# A nanobody against a YlxR domain-containing protein

## The starting interface

The starting design was a nanobody (VHH) of 125 residues, set against a YlxR domain-containing protein, of which the sequence here may be a single domain. All structures and binding effects below are model predictions, and experiments might show something different.

Target sequence: MRRETGAQGIWSNMEPVRTCVGCRARATRSSLLRVVAKEVIPEDGVPEGRALVVDESATLPGRGAWLHPSRECFHTAVTRRAFGRALRVEGVLDTTTLENRLNGTVNP

Starting nanobody: QVQLVESGGGSVQAGGSLRLSCAASGQTSSLNTYGWFRQAPGKEREGVAALNLFLEITYYADSVKGRFTVSLDNAKNTVYLQMNSLKPEDTALYYCAAMRGSSDRPFDAEYYRYWGQGTQVTVSA

In silico complex, binder last:
Amino acid sequence: MRRETGAQGIWSNMEPVRTCVGCRARATRSSLLRVVAKEVIPEDGVPEGRALVVDESATLPGRGAWLHPSRECFHTAVTRRAFGRALRVEGVLDTTTLENRLNGTVNP
Amino acid sequence: QVQLVESGGGSVQAGGSLRLSCAASGQTSSLNTYGWFRQAPGKEREGVAALNLFLEITYYADSVKGRFTVSLDNAKNTVYLQMNSLKPEDTALYYCAAMRGSSDRPFDAEYYRYWGQGTQVTVSA
């Protein structure tokens, strides 16, 4: 607890805090999107790489990355290759679904 | 279900200019990244310029910075590569490519799912 040591941070059931992979600021979990990598499995069942998926309810298994729902934080995360590093995945990551989610919930 | 068609190639003397066009058609709504690649005979294909529409940023290979400009006409779904101050080493087959979403490696060809057939650019000394 940066501003007031001890009093409220020690005893509260404070909302979990996570680090945004874009701007690297710490923020409450509810203010961030959880993003996971999932295998892309076409109709024929053969895996075809990985995509970033927004885990709206924060219930999907596996390692997650946390991101402010903003174009700025997304841009920084892409430029710094933060998604692959945070999710411990290599290779191409399809960002389409995350981009669509950012367009649908934040005004340009 | 996406088609990319390049045009605008040709022959020009060193110092001249050309503008390449890449018309995109089909299911283009999530094509947020376009790239221009080139391949000279006997050489590996290399990235030249790229444009990310979601992030609104452009990328250029060091060898073309200040001479080439990539741009988009949204109304026509057409990406352009304006090439100025052309040099003989710019001679190559130029490809337009596109991908859905964004990449931190805009010049890595494996990220691009859709490719045009290429248009030849020849720069004479």

Residues are numbered sequentially along each chain, without an antibody numbering scheme.

The nanobody lay across two helical stretches of the target, one including R71 to T79 and the other T95 to N103. In CDR2, F54 reached both, while L55, E56 and I57 followed the first. In CDR1, N32 met the target's E99. CDR3 hydrogen-bonded to the target's T95, T96 and E99 through G101 and S102, and reached its loop residues R81 and V92 through D104 and Y111, respectively.

Each variant was made from, and compared with, the best design so far, called the template. Substitutions always refer to the nanobody.

## The helical face

The first variant was N32Q/F54H. N32 had hydrogen-bonded to the target's E99. F54 had rested against the target's R71, F74, E99, L102 and N103, with a backbone hydrogen bond to R71. The pair was predicted to impair binding, and the variant could not be placed reliably on the target. Histidine may be too polar for a site lined by F74 and L102, although the longer amide at position 32 could also have contributed.

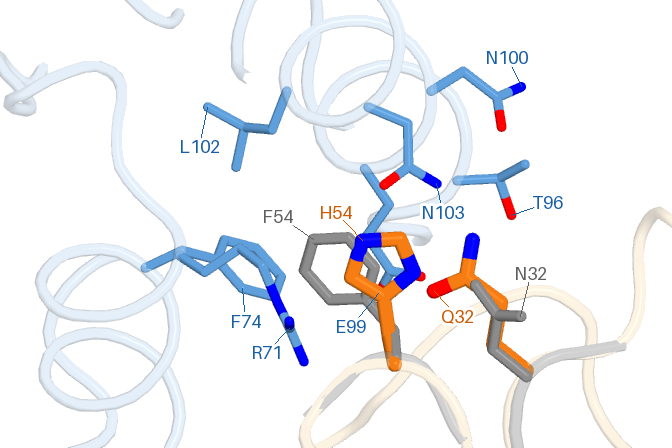
N32Q/F54H laid onto the template's pose near the target's F74, E99 and L102, with old side chains in gray, new ones in orange and target residues in blue. Dashes in these pictures mark polar contacts in a single prediction; the text counts only contacts that most of the models share.

F54V/D104E changed the same phenylalanine along with D104 in CDR3, which had touched the target's V78 and formed a salt bridge with its R81. This combination was disfavored by the calculation. No dependable pose emerged, and the two effects could not be separated. Valine is probably too short to span both helices, while glutamate keeps the charge but holds it farther from the backbone.

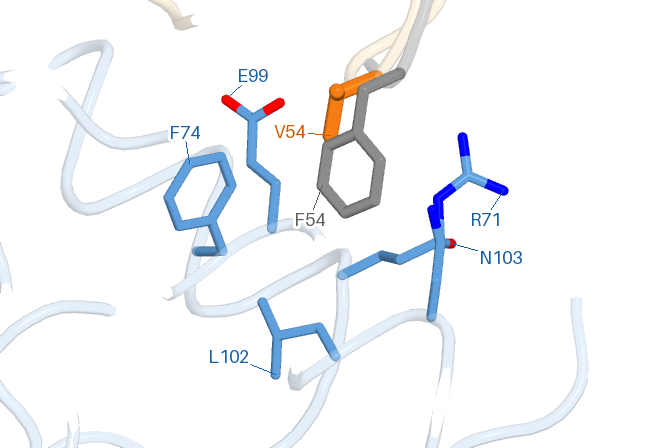
F54V laid onto the template's pose among the target's R71, F74, E99, L102 and N103.

G101V added a branched side chain to a CDR3 glycine whose backbone had hydrogen-bonded to the target's T96. The substitution was expected to hurt, and it left the binding geometry uncertain. Glycine allows close approach and backbone angles that other residues adopt poorly, and the loop may have depended on either property.

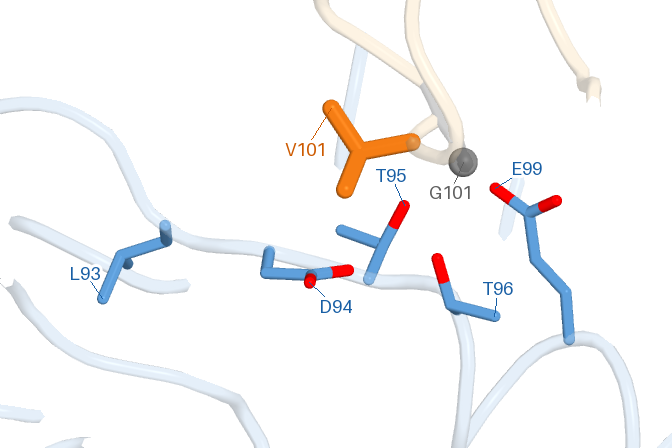
G101V laid onto the template's pose beside the target's D94, T95, T96 and E99.

L55I exchanged one hydrophobic isomer for another where CDR2 had leaned on the target's F74 and H75. Binding was predicted to be impaired, with no trustworthy arrangement of the complex. Isoleucine branches closer to the backbone than leucine, so the result suggested that shape mattered here as well as hydrophobicity.

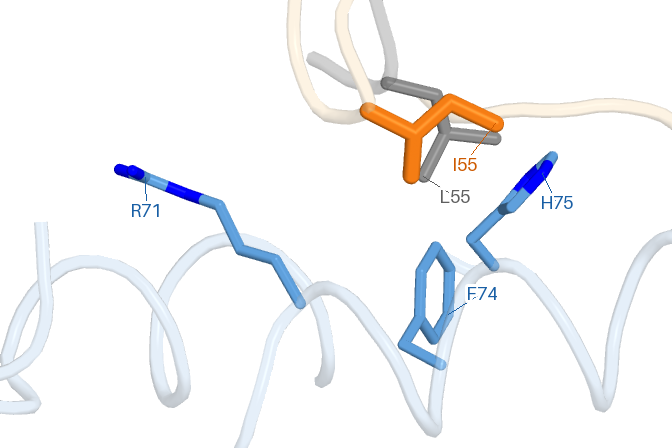
L55I beside the target's R71, F74 and H75.

S30T/F54L altered S30 in CDR1, which had only grazed the target's T96, and the phenylalanine between the helices. The calculation disfavored this variant and could not settle its position. Leucine is nonpolar but lacks the broad, flat ring, which may explain the loss. Every replacement of F54 had come with a second substitution, however, so its role remained an inference and the starting design remained the template.

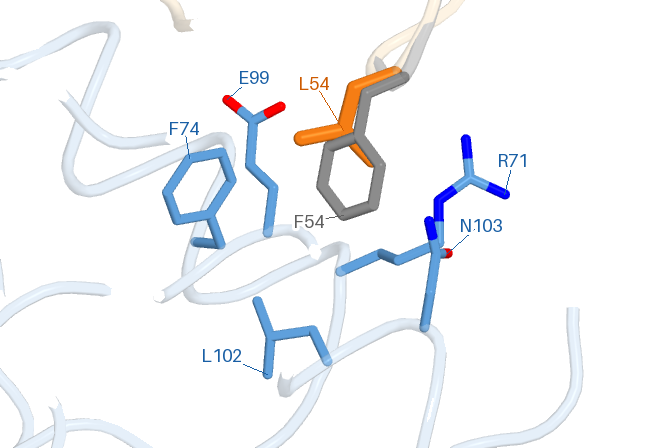
F54L laid onto the template's pose, surrounded by the target's R71, F74, E99, L102 and N103.

## The sites around E99, H75 and R81

N32R put a long, positively charged side chain in place of the CDR1 asparagine that had hydrogen-bonded to the target's E99. It was predicted to improve binding greatly and became the template. R32 lay against E99, formed a salt bridge with it and hydrogen-bonded to the target's N100. Elsewhere, the nanobody's R100 gained a salt bridge with the target's D94. Arginine's reach and its broad, hydrogen-bonding tip probably suited the neighboring acid and amide, and the contact gained in CDR3 suggested that the wider interface had adjusted too.

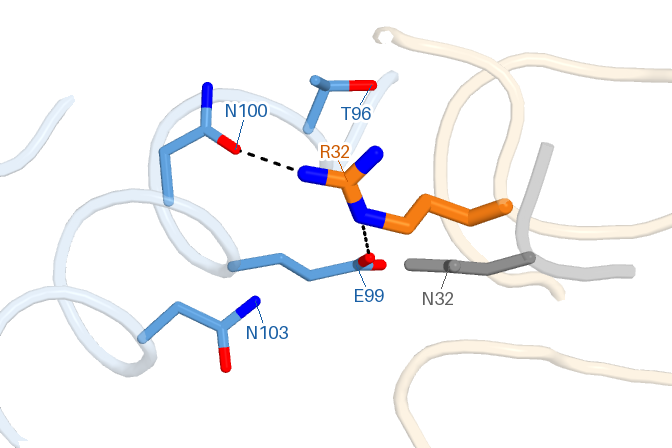
N32R near the target's T96, E99, N100 and N103.

I57V/D104E was made on this new template. I57 in CDR2 had rested on the target's H75, and D104 now touched the target's V78, T79 and R81, keeping its salt bridge with R81. Together the substitutions were expected to hurt. V57 made only glancing contact with H75, while E104 still touched V78 and R81 but lost the salt bridge and the contact with T79. Either change could have been responsible, and keeping the negative charge had not preserved the ion pair in the model.

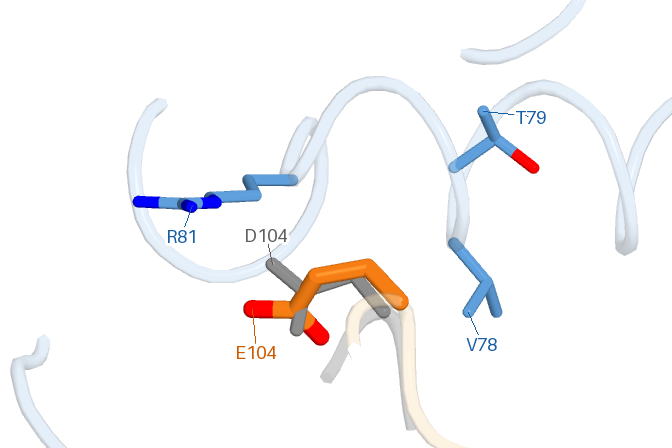
D104E next to the target's V78, T79 and R81.

R32K substituted lysine for the arginine that engaged the target's E99 and N100. The calculation strongly disfavored it and gave no reliable pose. Positive charge alone therefore seemed insufficient. Lysine is a little shorter and ends in a compact amine, which may be unable to serve both target residues as arginine's flat guanidinium group did.

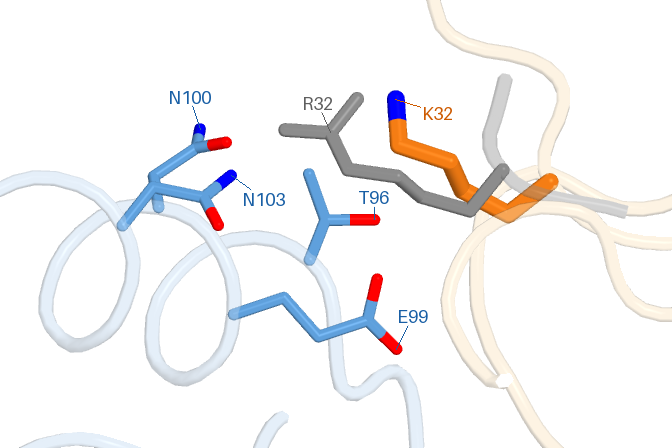
R32K facing the target's T96, E99, N100 and N103.

R32N/I57K restored the original asparagine opposite the target's E99 and N100, and put a charge where I57 had touched the target's H75. A large impairment of binding was predicted, and the nanobody's placement became unclear. Undoing the earlier gain at position 32 could account for much of this, so the variant said little about lysine at position 57.

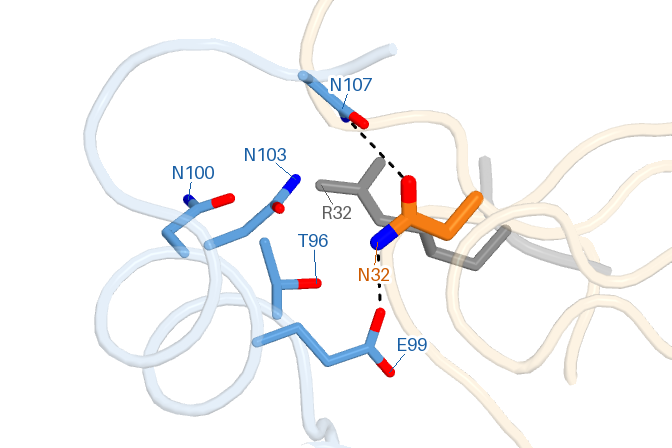
R32N near the target's E99, N100 and N103.

## The flanks of the site

E56L/D104M replaced two acidic residues with nonpolar ones. E56 in CDR2, salt-bridged to the target's R71 in the starting design, only brushed it in this template, while D104 met the target's V78, T79 and R81. The pair was expected to hurt badly, and no credible complex was obtained to show why. Removing negative charge near two target arginines may have been costly, or the new side chains may have fitted poorly.

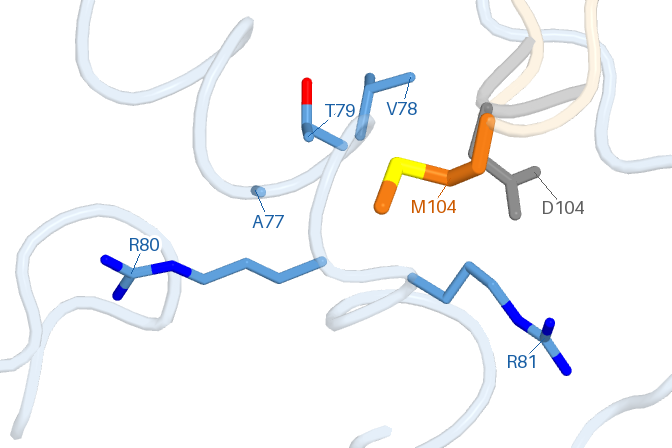
D104M laid onto the template's pose alongside the target's V78, T79, R80 and R81.

R113K changed a CDR3 arginine that, in this template, formed a salt bridge with the target's D44 and touched V46 in the same loop. Predicted binding was essentially unchanged, and the template kept R113. K113 paired with the target's E48 instead. With several acids available on that loop, one ion pair could apparently stand in for another, unlike the outcome of the same exchange at position 32.

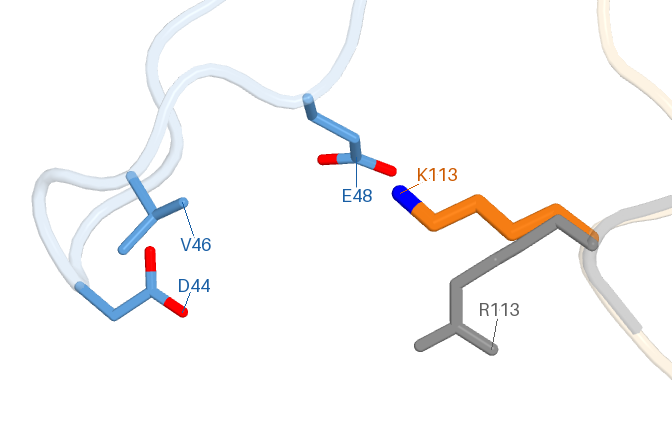
R113K beside the target's D44, V46 and E48.

## The contacts at F74, H75 and T96

L55Q introduced a polar amide where leucine had lain against the target's F74 and H75. It was strongly disfavored by the calculation, and its pose could not be trusted. Glutamine probably made a poor partner for those rings, since covering an amide is costly unless it finds hydrogen bonds.

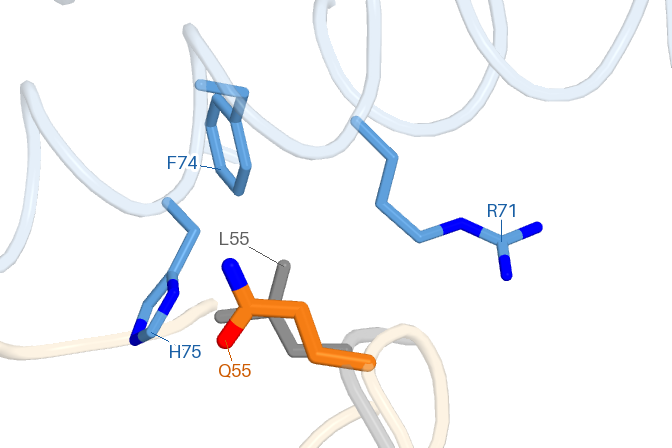
L55Q laid onto the template's pose by the target's R71, F74 and H75.

L55I/Y111P again altered the leucine on the target's F74 and H75, this time with the CDR3 tyrosine that had touched the target's V92. The combination was predicted to impair binding severely and yielded no well-defined complex. L55I had already been disfavored alone on the starting design. Proline may have added to the loss by removing the aromatic contact and constraining the loop, but its share was not isolated.

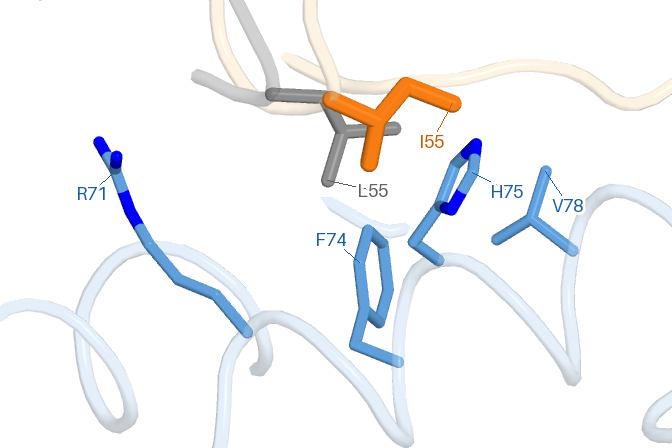
L55I near the target's R71, F74, H75 and V78.

G101A added just a methyl group to the glycine whose backbone bonded to the target's T96. The substitution was expected to hurt considerably, and the model could not position the variant with any assurance. Together with the valine result, this suggested that position 101 either had no room for a side chain or needed glycine's backbone freedom.

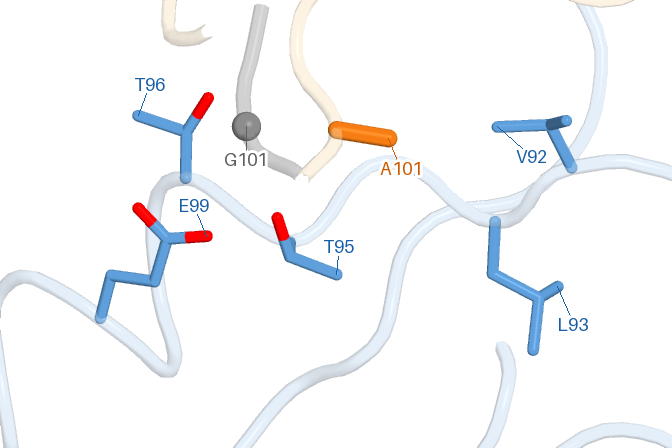
G101A beside the target's L93, T95, T96 and E99.

L55D placed a short acid at the contact with the target's F74 and H75, not far from its R71. Binding was predicted to be greatly impaired, again without a dependable pose. Aspartate offers little nonpolar surface and is costly to strip of water, and the nearby arginine apparently did not compensate. Isoleucine, glutamine and aspartate had all fared worse than leucine, consistent with a site selective for both shape and nonpolar character.

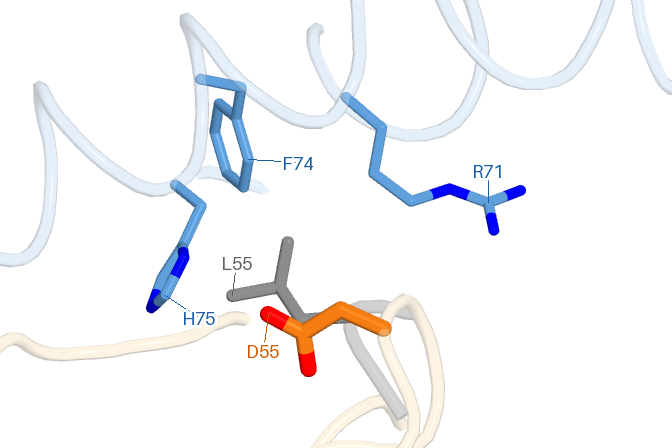
L55D laid onto the template's pose near the target's R71, F74 and H75.

## CDR3 along the target's loops

S103V/D104P changed two adjacent CDR3 residues. S103 had skimmed the target's V78, and D104 had touched V78, T79 and R81, with a salt bridge to R81. The pair was strongly favored by the calculation and became the template, with R32 carried forward.

V103 still only skimmed V78. P104 lay against V78 and R81 without a salt bridge, and the nanobody's R105 gained a hydrogen bond to the backbone of the target's T79. Proline and valine both restrict the backbone, so they may have held the loop in a shape suited to this surface, which the flexible glutamate and methionine at position 104 would not have done. Neither was tested alone, so the credit belonged to the pair.

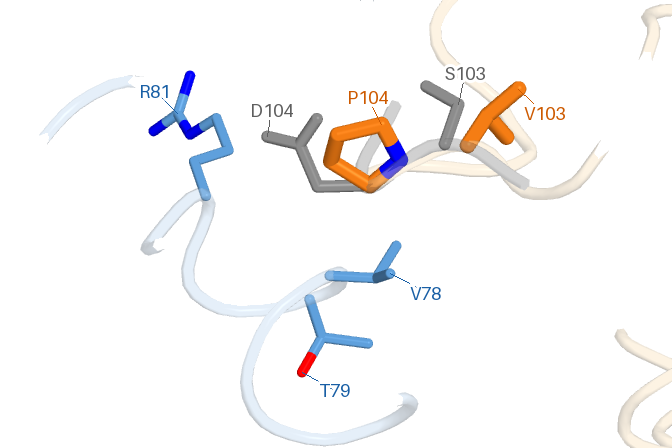
S103V/D104P against the target's V78, T79 and R81.

R100N/Y111R altered the nanobody's R100, which had lain against the target's D94 in a salt bridge, and Y111, which had touched the target's V92. These substitutions were expected to hurt greatly, and the resulting pose was unreliable. Asparagine could not supply the ion pair, and arginine was probably a poorer partner than tyrosine for a valine. Either loss might have dominated.

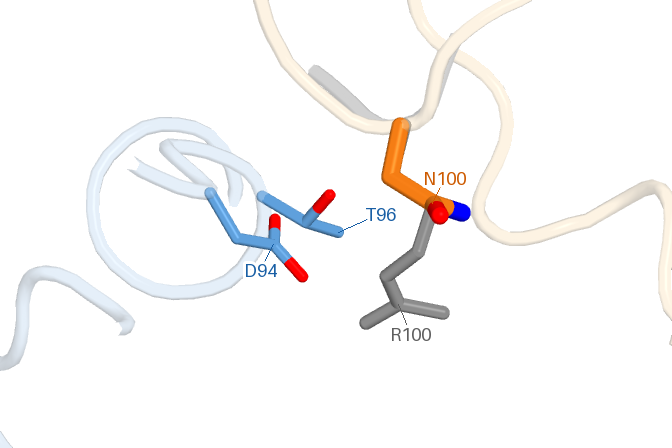
R100N laid onto the template's pose near the target's D94 and T96.

## The resulting complex

The best design overall was N32R/S103V/D104P. It was predicted to bind far better than the starting design, and its interface was modelled with confidence.

Final nanobody: QVQLVESGGGSVQAGGSLRLSCAASGQTSSLRTYGWFRQAPGKEREGVAALNLFLEITYYADSVKGRFTVSLDNAKNTVYLQMNSLKPEDTALYYCAAMRGSVPRPFDAEYYRYWGQGTQVTVSA

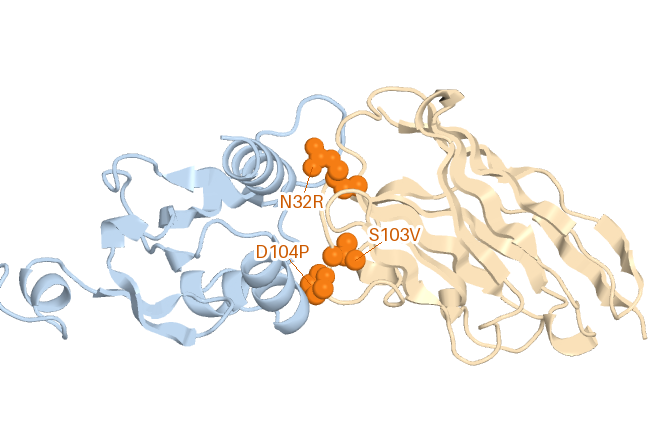
The whole final complex, with the target in pale blue, the nanobody in pale orange and the side chains that differ from the start as orange spheres.

## What the predictions favor against this target

The predictions favored a nonpolar center on the target's helices. The nanobody's L55 suited the target's F74 and H75, and even its isomer was disfavored. An aromatic F54 between F74 and L102, I57 on H75 and Y111 on V92 also appeared worth keeping, although those positions were changed only in pairs.

The target's acids were best met by arginine: R32 for E99 and neighboring N100, and, on less direct evidence, R100 for D94. The nanobody's G101 was favored for the close backbone contact with T96, next to S102, which hydrogen-bonded to T95 and E99 and was never varied. Along the target's V78 to R81, the calculation preferred V103 and P104 together over the original pair and its salt bridge, even with the nanobody's R105 close to the like charge of R81. Position 113 tolerated either arginine or lysine.

The changes to avoid, according to the predictions, were lysine or asparagine in place of R32, polar or beta-branched residues at 55, even a small side chain at 101 and, more tentatively, anything smaller than phenylalanine at 54.